# Nanobody variants against nicotine blue oxidoreductase

A helical arginine stood out in the site on nicotine blue oxidoreductase (nboR), where it met both aromatic framework residues and acidic CDR3 residues of a 122-residue nanobody (VHH). Every structure and outcome here was computed by a prediction model rather than measured in an assay.

Target sequence: MGDTDLPCVTGVLLAAGAGKRLGRGPKALLPYRGRTLVEDAAETMLVGGCHEVVIVLGANAQAVCARANLEPYRIVVNHDWSSGMGSSYLAGDAAAHTKNHILVALVDQPGLSVTTVGRLLVSHRPGRISSAAYSSLDSPRVLRRGHPMVIDAGLRPAVASTVSGDAGARVFLRQKPWLVDLIDCSDESTGEDVDTVEQMYRLL

Starting binder: EVQLLESGGGEVQPGGSLRLSCAASGFTFSSYAISWYRQAPGKQREWVSYISSGGTTYSAESVKGRFTISRDNAKNTLYLQMSSLRAEDTAVYYCAREDPYKGYFVDYWDIWGQGTLVTVKP

Backbone model:
Amino acid sequence: MGDTDLPCVTGVLLAAGAGKRLGRGPKALLPYRGRTLVEDAAETMLVGGCHEVVIVLGANAQAVCARANLEPYRIVVNHDWSSGMGSSYLAGDAAAHTKNHILVALVDQPGLSVTTVGRLLVSHRPGRISSAAYSSLDSPRVLRRGHPMVIDAGLRPAVASTVSGDAGARVFLRQKPWLVDLIDCSDESTGEDVDTVEQMYRLL
Amino acid sequence: EVQLLESGGGEVQPGGSLRLSCAASGFTFSSYAISWYRQAPGKQREWVSYISSGGTTYSAESVKGRFTISRDNAKNTLYLQMSSLRAEDTAVYYCAREDPYKGYFVDYWDIWGQGTLVTVKP
């Protein structure tokens, strides 16, 4: 780490969804590595180098807070969660100190590792977006953007201005691909999420 | 069955125009954002243009001002009006349904069309 510290980063964990397609209650409470998904992801972000973690809850926020130990983290309840992922992103972004970078992760993407978080933070360059990226056996030479993703403090206003329930952050990334550094994390995870009953094996 | 079917491709001279169509069936078309993508020989598939469920549009810088995406929700049809075509626009063009939850920060589509070939003569 030398004389320079890693950048100040707020982890933003998006965990507001209802889990309707899975049918097992809130995804945040699914068992994973001896805890809930939300507890595992938040601790991973903190241990990996985020200075604090903001967890954005929405659907089932009361149940999640009652059944998971979230005391070390900051909770934001997004009452507009049903409008889409954009409102949850904006709520987490607004809670982070304006001078910090944010590291955005999704609760439904298991396999987040301390190594992946640390790699992104060490690799991050000012004025850019650092995206974990993954390849598959079918296309091993092709990296695709995934999560987590570090958004530089200087870019946060521009990303927030493009975010809406209608267009989303992916449009910003598609229009400005030169701002995105892809960081290969295929050795740590597939980058896949859990959305259906058929995908539950990814939590074992 | 959810389907997207592209049509309207063909050969054109440089500077010419084409209109591509994408007919959608098997889902509530008006509720989804839809994009056009293209893939030139030997290159990776690249995003071309996006239209939200509410009609807001965005385009890649390389086609901005030349290509116009639109939709007709009554006909469940997406369009790409292409003008001022150049040789580098030669590609197979695909429409893709945008997932509103997966891929918020990443590209994720579970439904693609078969594609329609556009050839701009040298």

Numbering is sequential along each chain and follows no antibody scheme. That arginine was target Arg174, part of a basic surface with Arg145 and Arg170. Nearby, the target offered nonpolar patches around Met85 and Met149, covered by binder Tyr104 and Phe105. The binder's CDR2 lay along the target stretch from Asp166 to Gln175. The starting binder served as the first running best.

1. Under Thr56Ser/Trp109Phe, the predicted affinity moved upward. In CDR2, Thr56 had only grazed target Asp166, and serine stayed in light contact with Gly165 and Asp166. In CDR3, Phe109 brushed target Arg174 as the tryptophan had. Binder Tyr58 gained a hydrogen bond to the backbone of target Gly165. Smaller side chains at the rim may have let their neighbours settle, but neither mutation was tested alone. Both were carried forward.

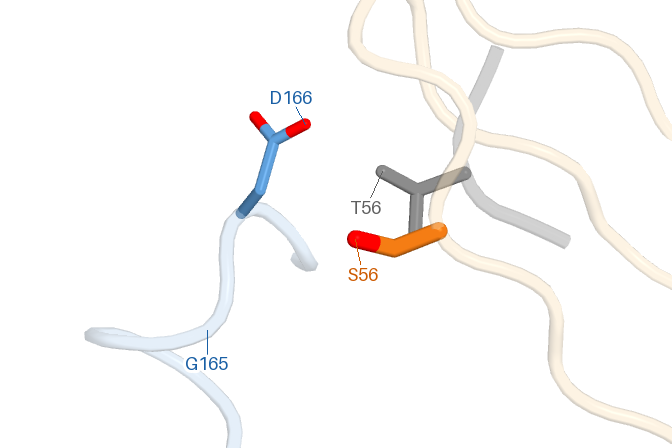
Thr56Ser is shown with the old side chain in gray, the new one in orange, and target Gly165 and Asp166 in blue. Here and below, any dashes link polar atoms that lie close in one sampled model; the text follows the consensus of the predictions, so the two can differ.

2. Introduced into the binder, Pro100Gln gave a computed affinity that was essentially conserved. This CDR3 proline had no stable contact with the target, whereas glutamine hydrogen-bonded to the backbone of target Gly165. Binder Tyr58 lost its own bond to that residue, while Tyr50 gained one to the backbone of target Asp166. The new contacts seem to have amounted to an exchange with little net benefit, and Pro100 stayed.

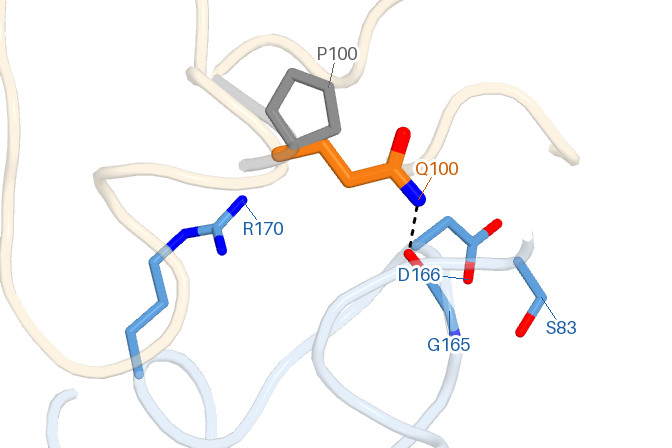
Pro100Gln is shown with target Ser83, Gly165, Asp166 and Arg170.

3. Applied to the running best, Ser56Phe strongly disfavored predicted binding. Serine had sat at the edge of target Gly165 and Asp166, and with phenylalanine the binder could not be placed reliably. Since both serine and threonine had been accommodated, a bulky ring probably lacked room against this target loop. Ser56 was kept.

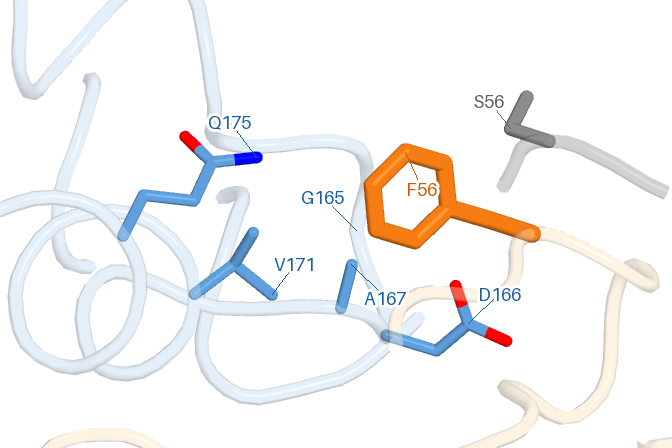
Ser56Phe is shown with target Gly165, Asp166, Ala167, Val171 and Gln175.

4. According to the prediction, the Glu98Tyr variant bound the target far worse than the running best. Glu98 in CDR3 had formed salt bridges with target Arg170 and Arg174. Tyrosine removed the charge and added bulk, and no trustworthy complex emerged. Either change could have disrupted a position well suited to a carboxylate, and the candidate was dropped.

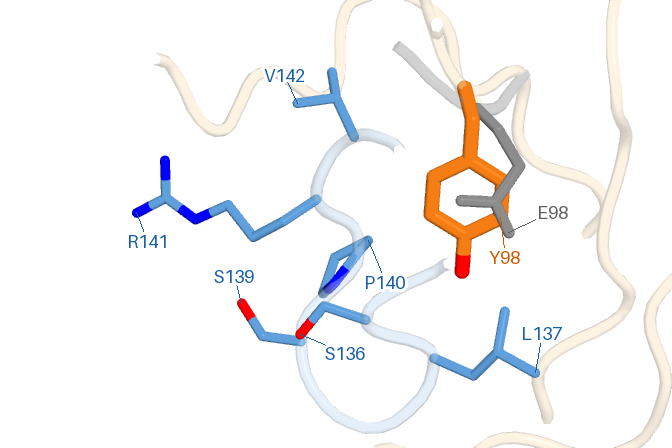
Glu98Tyr is shown with the old binder laid onto the new pose, near target Ser136, Leu137, Pro140, Arg141 and Val142.

5. Variant Ser56Thr/Glu98Gln was modelled as a severely compromised binder. Its placement was too uncertain for contacts to be read. Glutamine is close to glutamate in shape but cannot form the salt bridges to target Arg170 and Arg174. Because Thr56 had been tolerated in the starting binder, the lost charge was the likelier cause, although the pair did not isolate it. Neither mutation was kept.

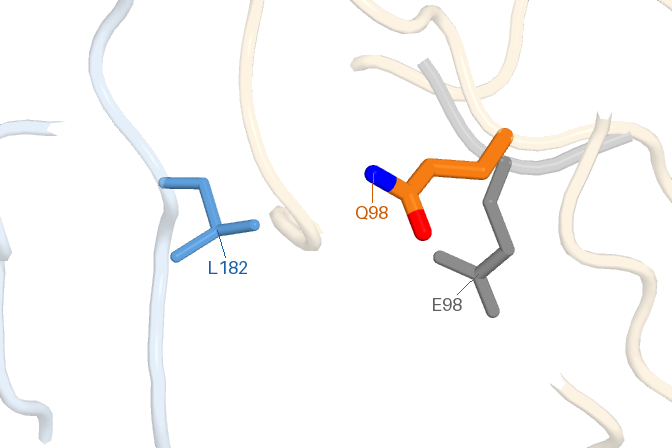
Glu98Gln is shown with the old binder laid onto the new pose, near target Leu182.

6. Under Tyr58Ser, the expected affinity moved sharply downward. This CDR2 tyrosine had rested against target Ala167, Val171 and Gln175 and hydrogen-bonded to the backbone of Gly165. The serine variant had no dependable binding geometry. Serine retains a hydroxyl but lacks the reach and broad face of the ring, which the target helix apparently needed. Tyr58 remained.

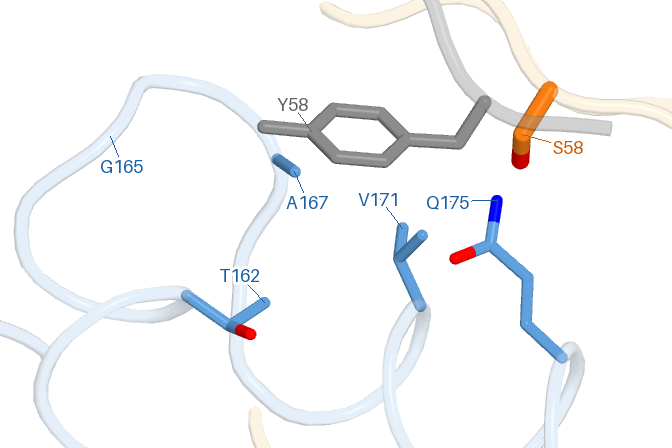
Tyr58Ser is shown with target Thr162, Gly165, Ala167, Val171 and Gln175.

7. Introduced into the binder, Pro100Glu gave a predicted affinity that was slightly improved. Where proline had made no lasting contact, glutamate only skimmed target Met85, and binder framework residue Gln44 came against target Val142. These contacts did not explain the gain. Since glutamine at position 100 had been neutral, a general attraction between the added negative charge and the arginine-rich site was plausible. Glu100 entered the running best.

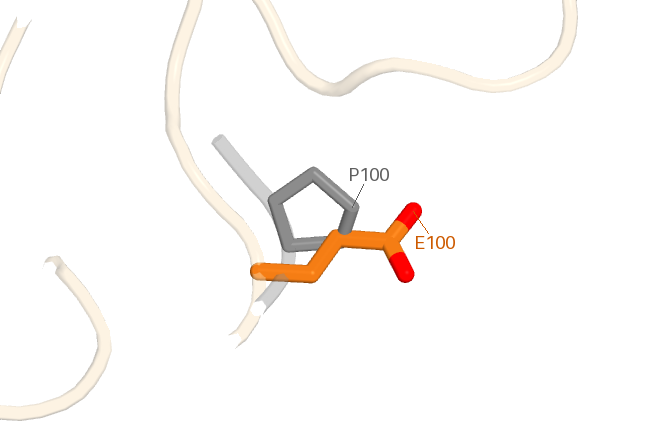
Pro100Glu is shown with no target residue close enough to be drawn.

8. Applied to the running best, Tyr50Leu/Val106Thr was about binding-neutral in the model. In CDR2, Tyr50 had hydrogen-bonded to target Arg170 and touched Val171, whereas leucine simply leaned on Arg170. In CDR3, threonine kept valine's contact with target Arg145 and Gly146 but lost His147. Hydrogen bonds elsewhere were reshuffled: binder Tyr101 gained one to target Asp108, for example, and binder Ser35 lost one to target Arg174. Gains and losses may have balanced, and the pair was not adopted.

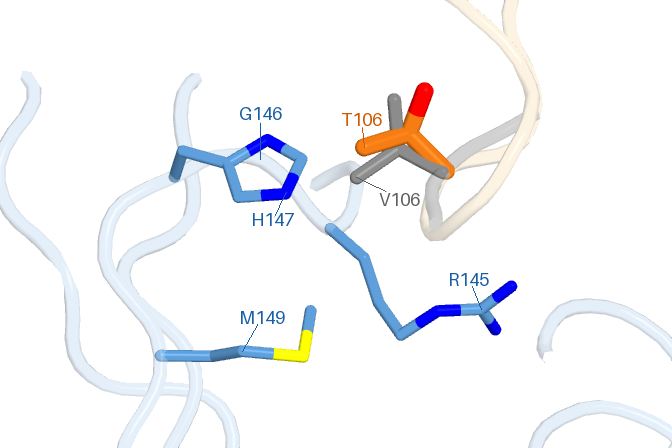
Val106Thr is shown with target Arg145, Gly146, His147 and Met149.

9. According to the prediction, the Ala33Trp/Val106Ser variant bound far worse than the running best. In CDR1, Ala33 had scarcely reached target Arg170, and tryptophan pressed against it. Ser106 retained only target Gly146, giving up valine's contacts with Arg145 and His147. Binder Tyr50 gained hydrogen bonds to the target backbone, while the bonds from Ser35 to target Arg174 and from Tyr58 to target Gly165 disappeared. Crowding near Arg170, thinner packing at position 106, or both could have been responsible. The candidate was set aside.

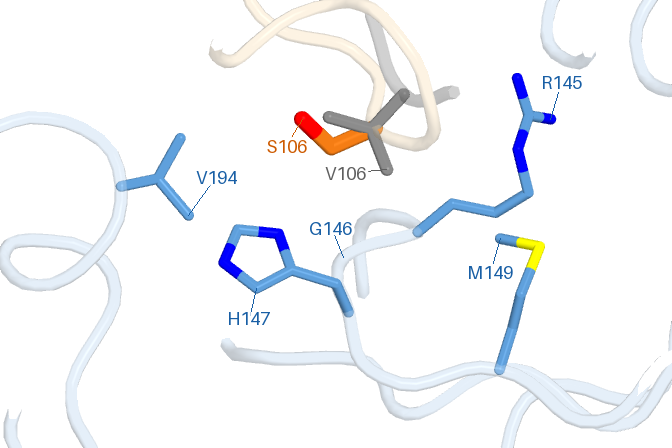
Val106Ser is shown with target Arg145, Gly146, His147, Met149 and Val194.

10. Variant Tyr50Phe behaved in the model as a binder roughly equivalent to the running best. Removing the hydroxyl ended the hydrogen bond to target Arg170, but the ring lay against Ala167, Arg170 and Val171. Binder Tyr101 gained a bond to target Asp108, while binder Lys102 lost its salt bridge to target Asp193. Together with the leucine candidate, this suggested that nonpolar contact was enough at position 50. Tyr50 was retained.

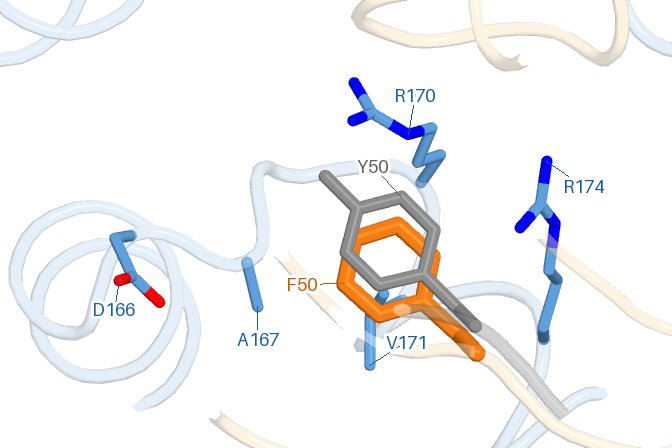
Tyr50Phe is shown with target Asp166, Ala167, Arg170, Val171 and Arg174.

11. Under Tyr104Trp/Val106Thr, the computed affinity moved upward. In CDR3, Tyr104 had nestled among target Met85, Gly86, Val163, Gly168 and Ala169, with a main-chain hydrogen bond to Arg170. Tryptophan kept all of these, reached target Tyr89 and added a main-chain bond to Ala169. Thr106 held target Gly146 and His147 but lost Arg145, and the backbones of binder Asp99 and Glu100 gained bonds to target Arg170. The larger indole may have filled the hollow more completely, though it was never tested without Thr106. Both mutations were carried forward.

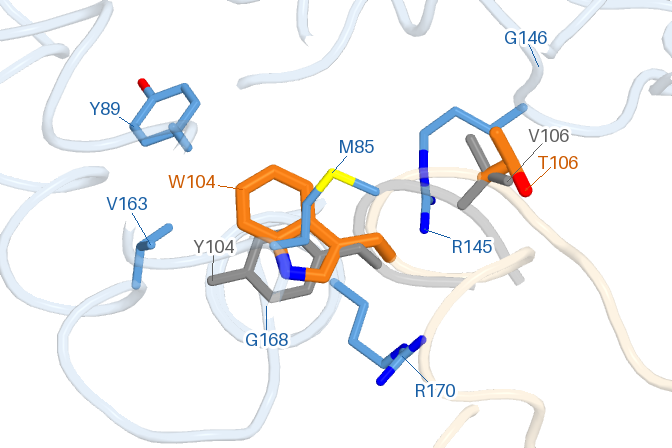
Tyr104Trp/Val106Thr is shown with target Met85, Tyr89, Arg145, Gly146, Val163, Gly168 and Arg170.

12. Introduced into the binder, Phe109Glu gave a predicted affinity that was compromised. Phenylalanine had made only glancing contact with target Arg174, whereas glutamate formed salt bridges with Arg144 and Arg174. Target Arg170 gained a salt bridge to binder Glu98 but lost its hydrogen bond and packing with binder Tyr50. In this setting, the new ion pairs may not have repaid that rearrangement and the cost of stripping water from the charges. Phe109 stayed.

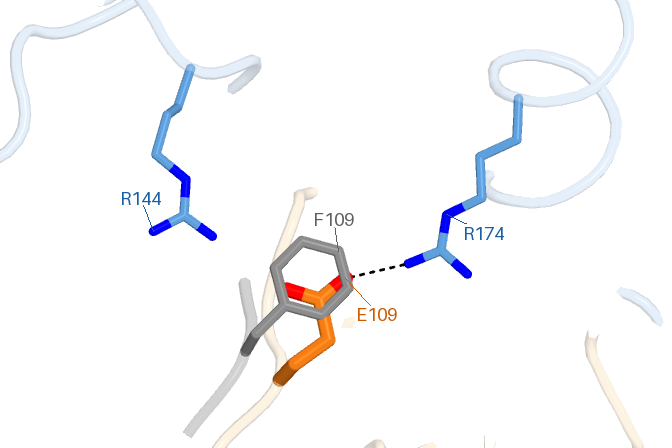
Phe109Glu is shown with target Arg144 and Arg174.

13. Applied to the running best, Trp104Tyr/Phe105Gln heavily disfavored modelled binding. Binder Phe105 in CDR3 had sat among target Val104, Leu106, His147, Pro148 and Met149, next to the hollow occupied by binder Trp104. The variant yielded no credible arrangement of the two proteins. Tyrosine at position 104 had supported earlier complexes, so a polar amide in the largely hydrophobic Phe105 pocket was the more probable cause, though it was not tested alone. Both mutations were discarded.

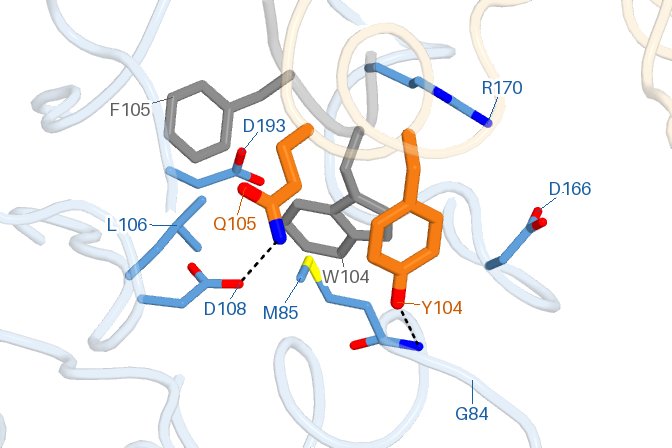
Trp104Tyr/Phe105Gln is shown with the old binder laid onto the new pose, near target Met85, Leu106, Asp108, Asp166, Arg170 and Asp193.

14. According to the prediction, the Tyr101Val/Phe109Glu variant bound about as well as the running best. Tyr101 in CDR3 had lain against target Met85 and hydrogen-bonded to Asp108, while valine only brushed target Met85, Leu106 and Arg170. Glu109 again paired with target Arg144 and Arg174, and binder Lys102 gained a salt bridge to target Asp193. Since Phe109Glu alone had been unfavorable, valine appeared to offset it, perhaps by letting the loop adjust. The running best was unchanged.

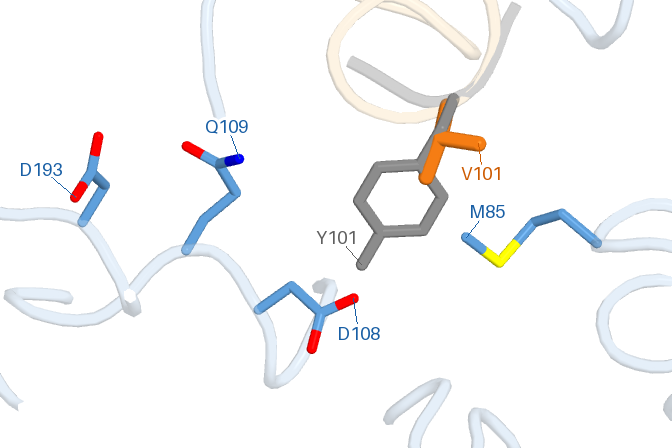
Tyr101Val is shown with target Met85, Asp108, Gln109 and Asp193.

15. Variant Asp107Tyr was predicted to be a greatly compromised binder. Asp107 in CDR3 had rested against target Arg144 and held Arg145 through a salt bridge and hydrogen bonds to its backbone. With tyrosine, the model could not settle on a complex. A short carboxylate probably matched both the charge and the geometry of this target loop in a way that a large neutral ring could not. Asp107 was kept.

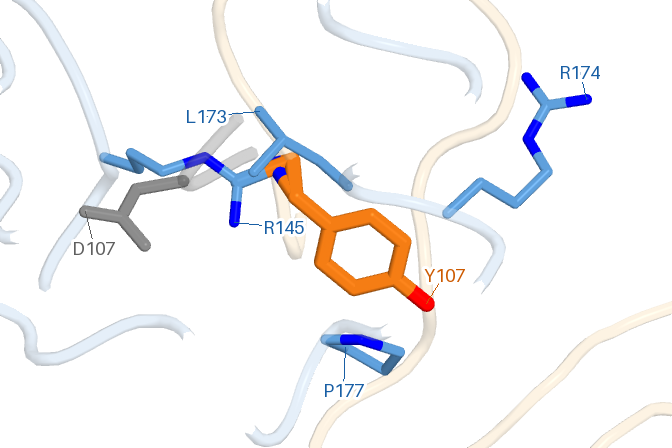
Asp107Tyr is shown with the old binder laid onto the new pose, near target Arg145, Leu173, Arg174 and Pro177.

The best design overall was candidate 11, which carried Thr56Ser/Pro100Glu/Tyr104Trp/Val106Thr/Trp109Phe. Its predicted binding was far better than that of the start, and its interface was modelled with moderate confidence.

Final binder: EVQLLESGGGEVQPGGSLRLSCAASGFTFSSYAISWYRQAPGKQREWVSYISSGGSTYSAESVKGRFTISRDNAKNTLYLQMSSLRAEDTAVYYCAREDEYKGWFTDYFDIWGQGTLVTVKP

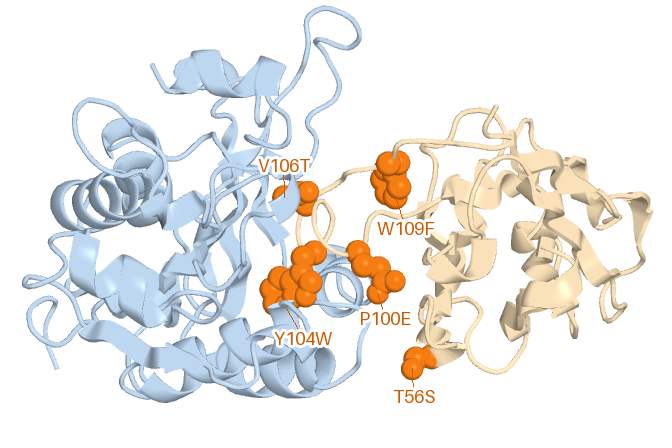
The whole final complex is shown with the target in pale blue, the binder in pale orange, and the side chains that differ from the start as orange spheres.

The predictions favored a binder whose CDR3 combined aromatic packing with well-placed acids. Binder Trp104, adopted together with Thr106, filled the hollow by target Met85 and Tyr89, and Phe105 occupied the pocket by target Met149. Binder Glu98 answered target Arg174, and Asp107 answered target Arg145. Glutamate at position 100 helped slightly. In CDR2, the predictions favored the ring of Tyr58 and a small residue at position 56. Position 50 accepted tyrosine or phenylalanine, and leucine within a pair, while position 106 accepted the branched side chains of valine and threonine.

The changes to avoid, by the same predictions, were bulk at binder position 56, loss of the ring at 58, and replacement of the acids at 98 or 107. Pairs that made position 105 polar, or enlarged 33 while shrinking 106, also fared badly. Extra salt bridges were no guarantee of a gain, as glutamate at 109 formed them and on its own still lowered the predicted affinity.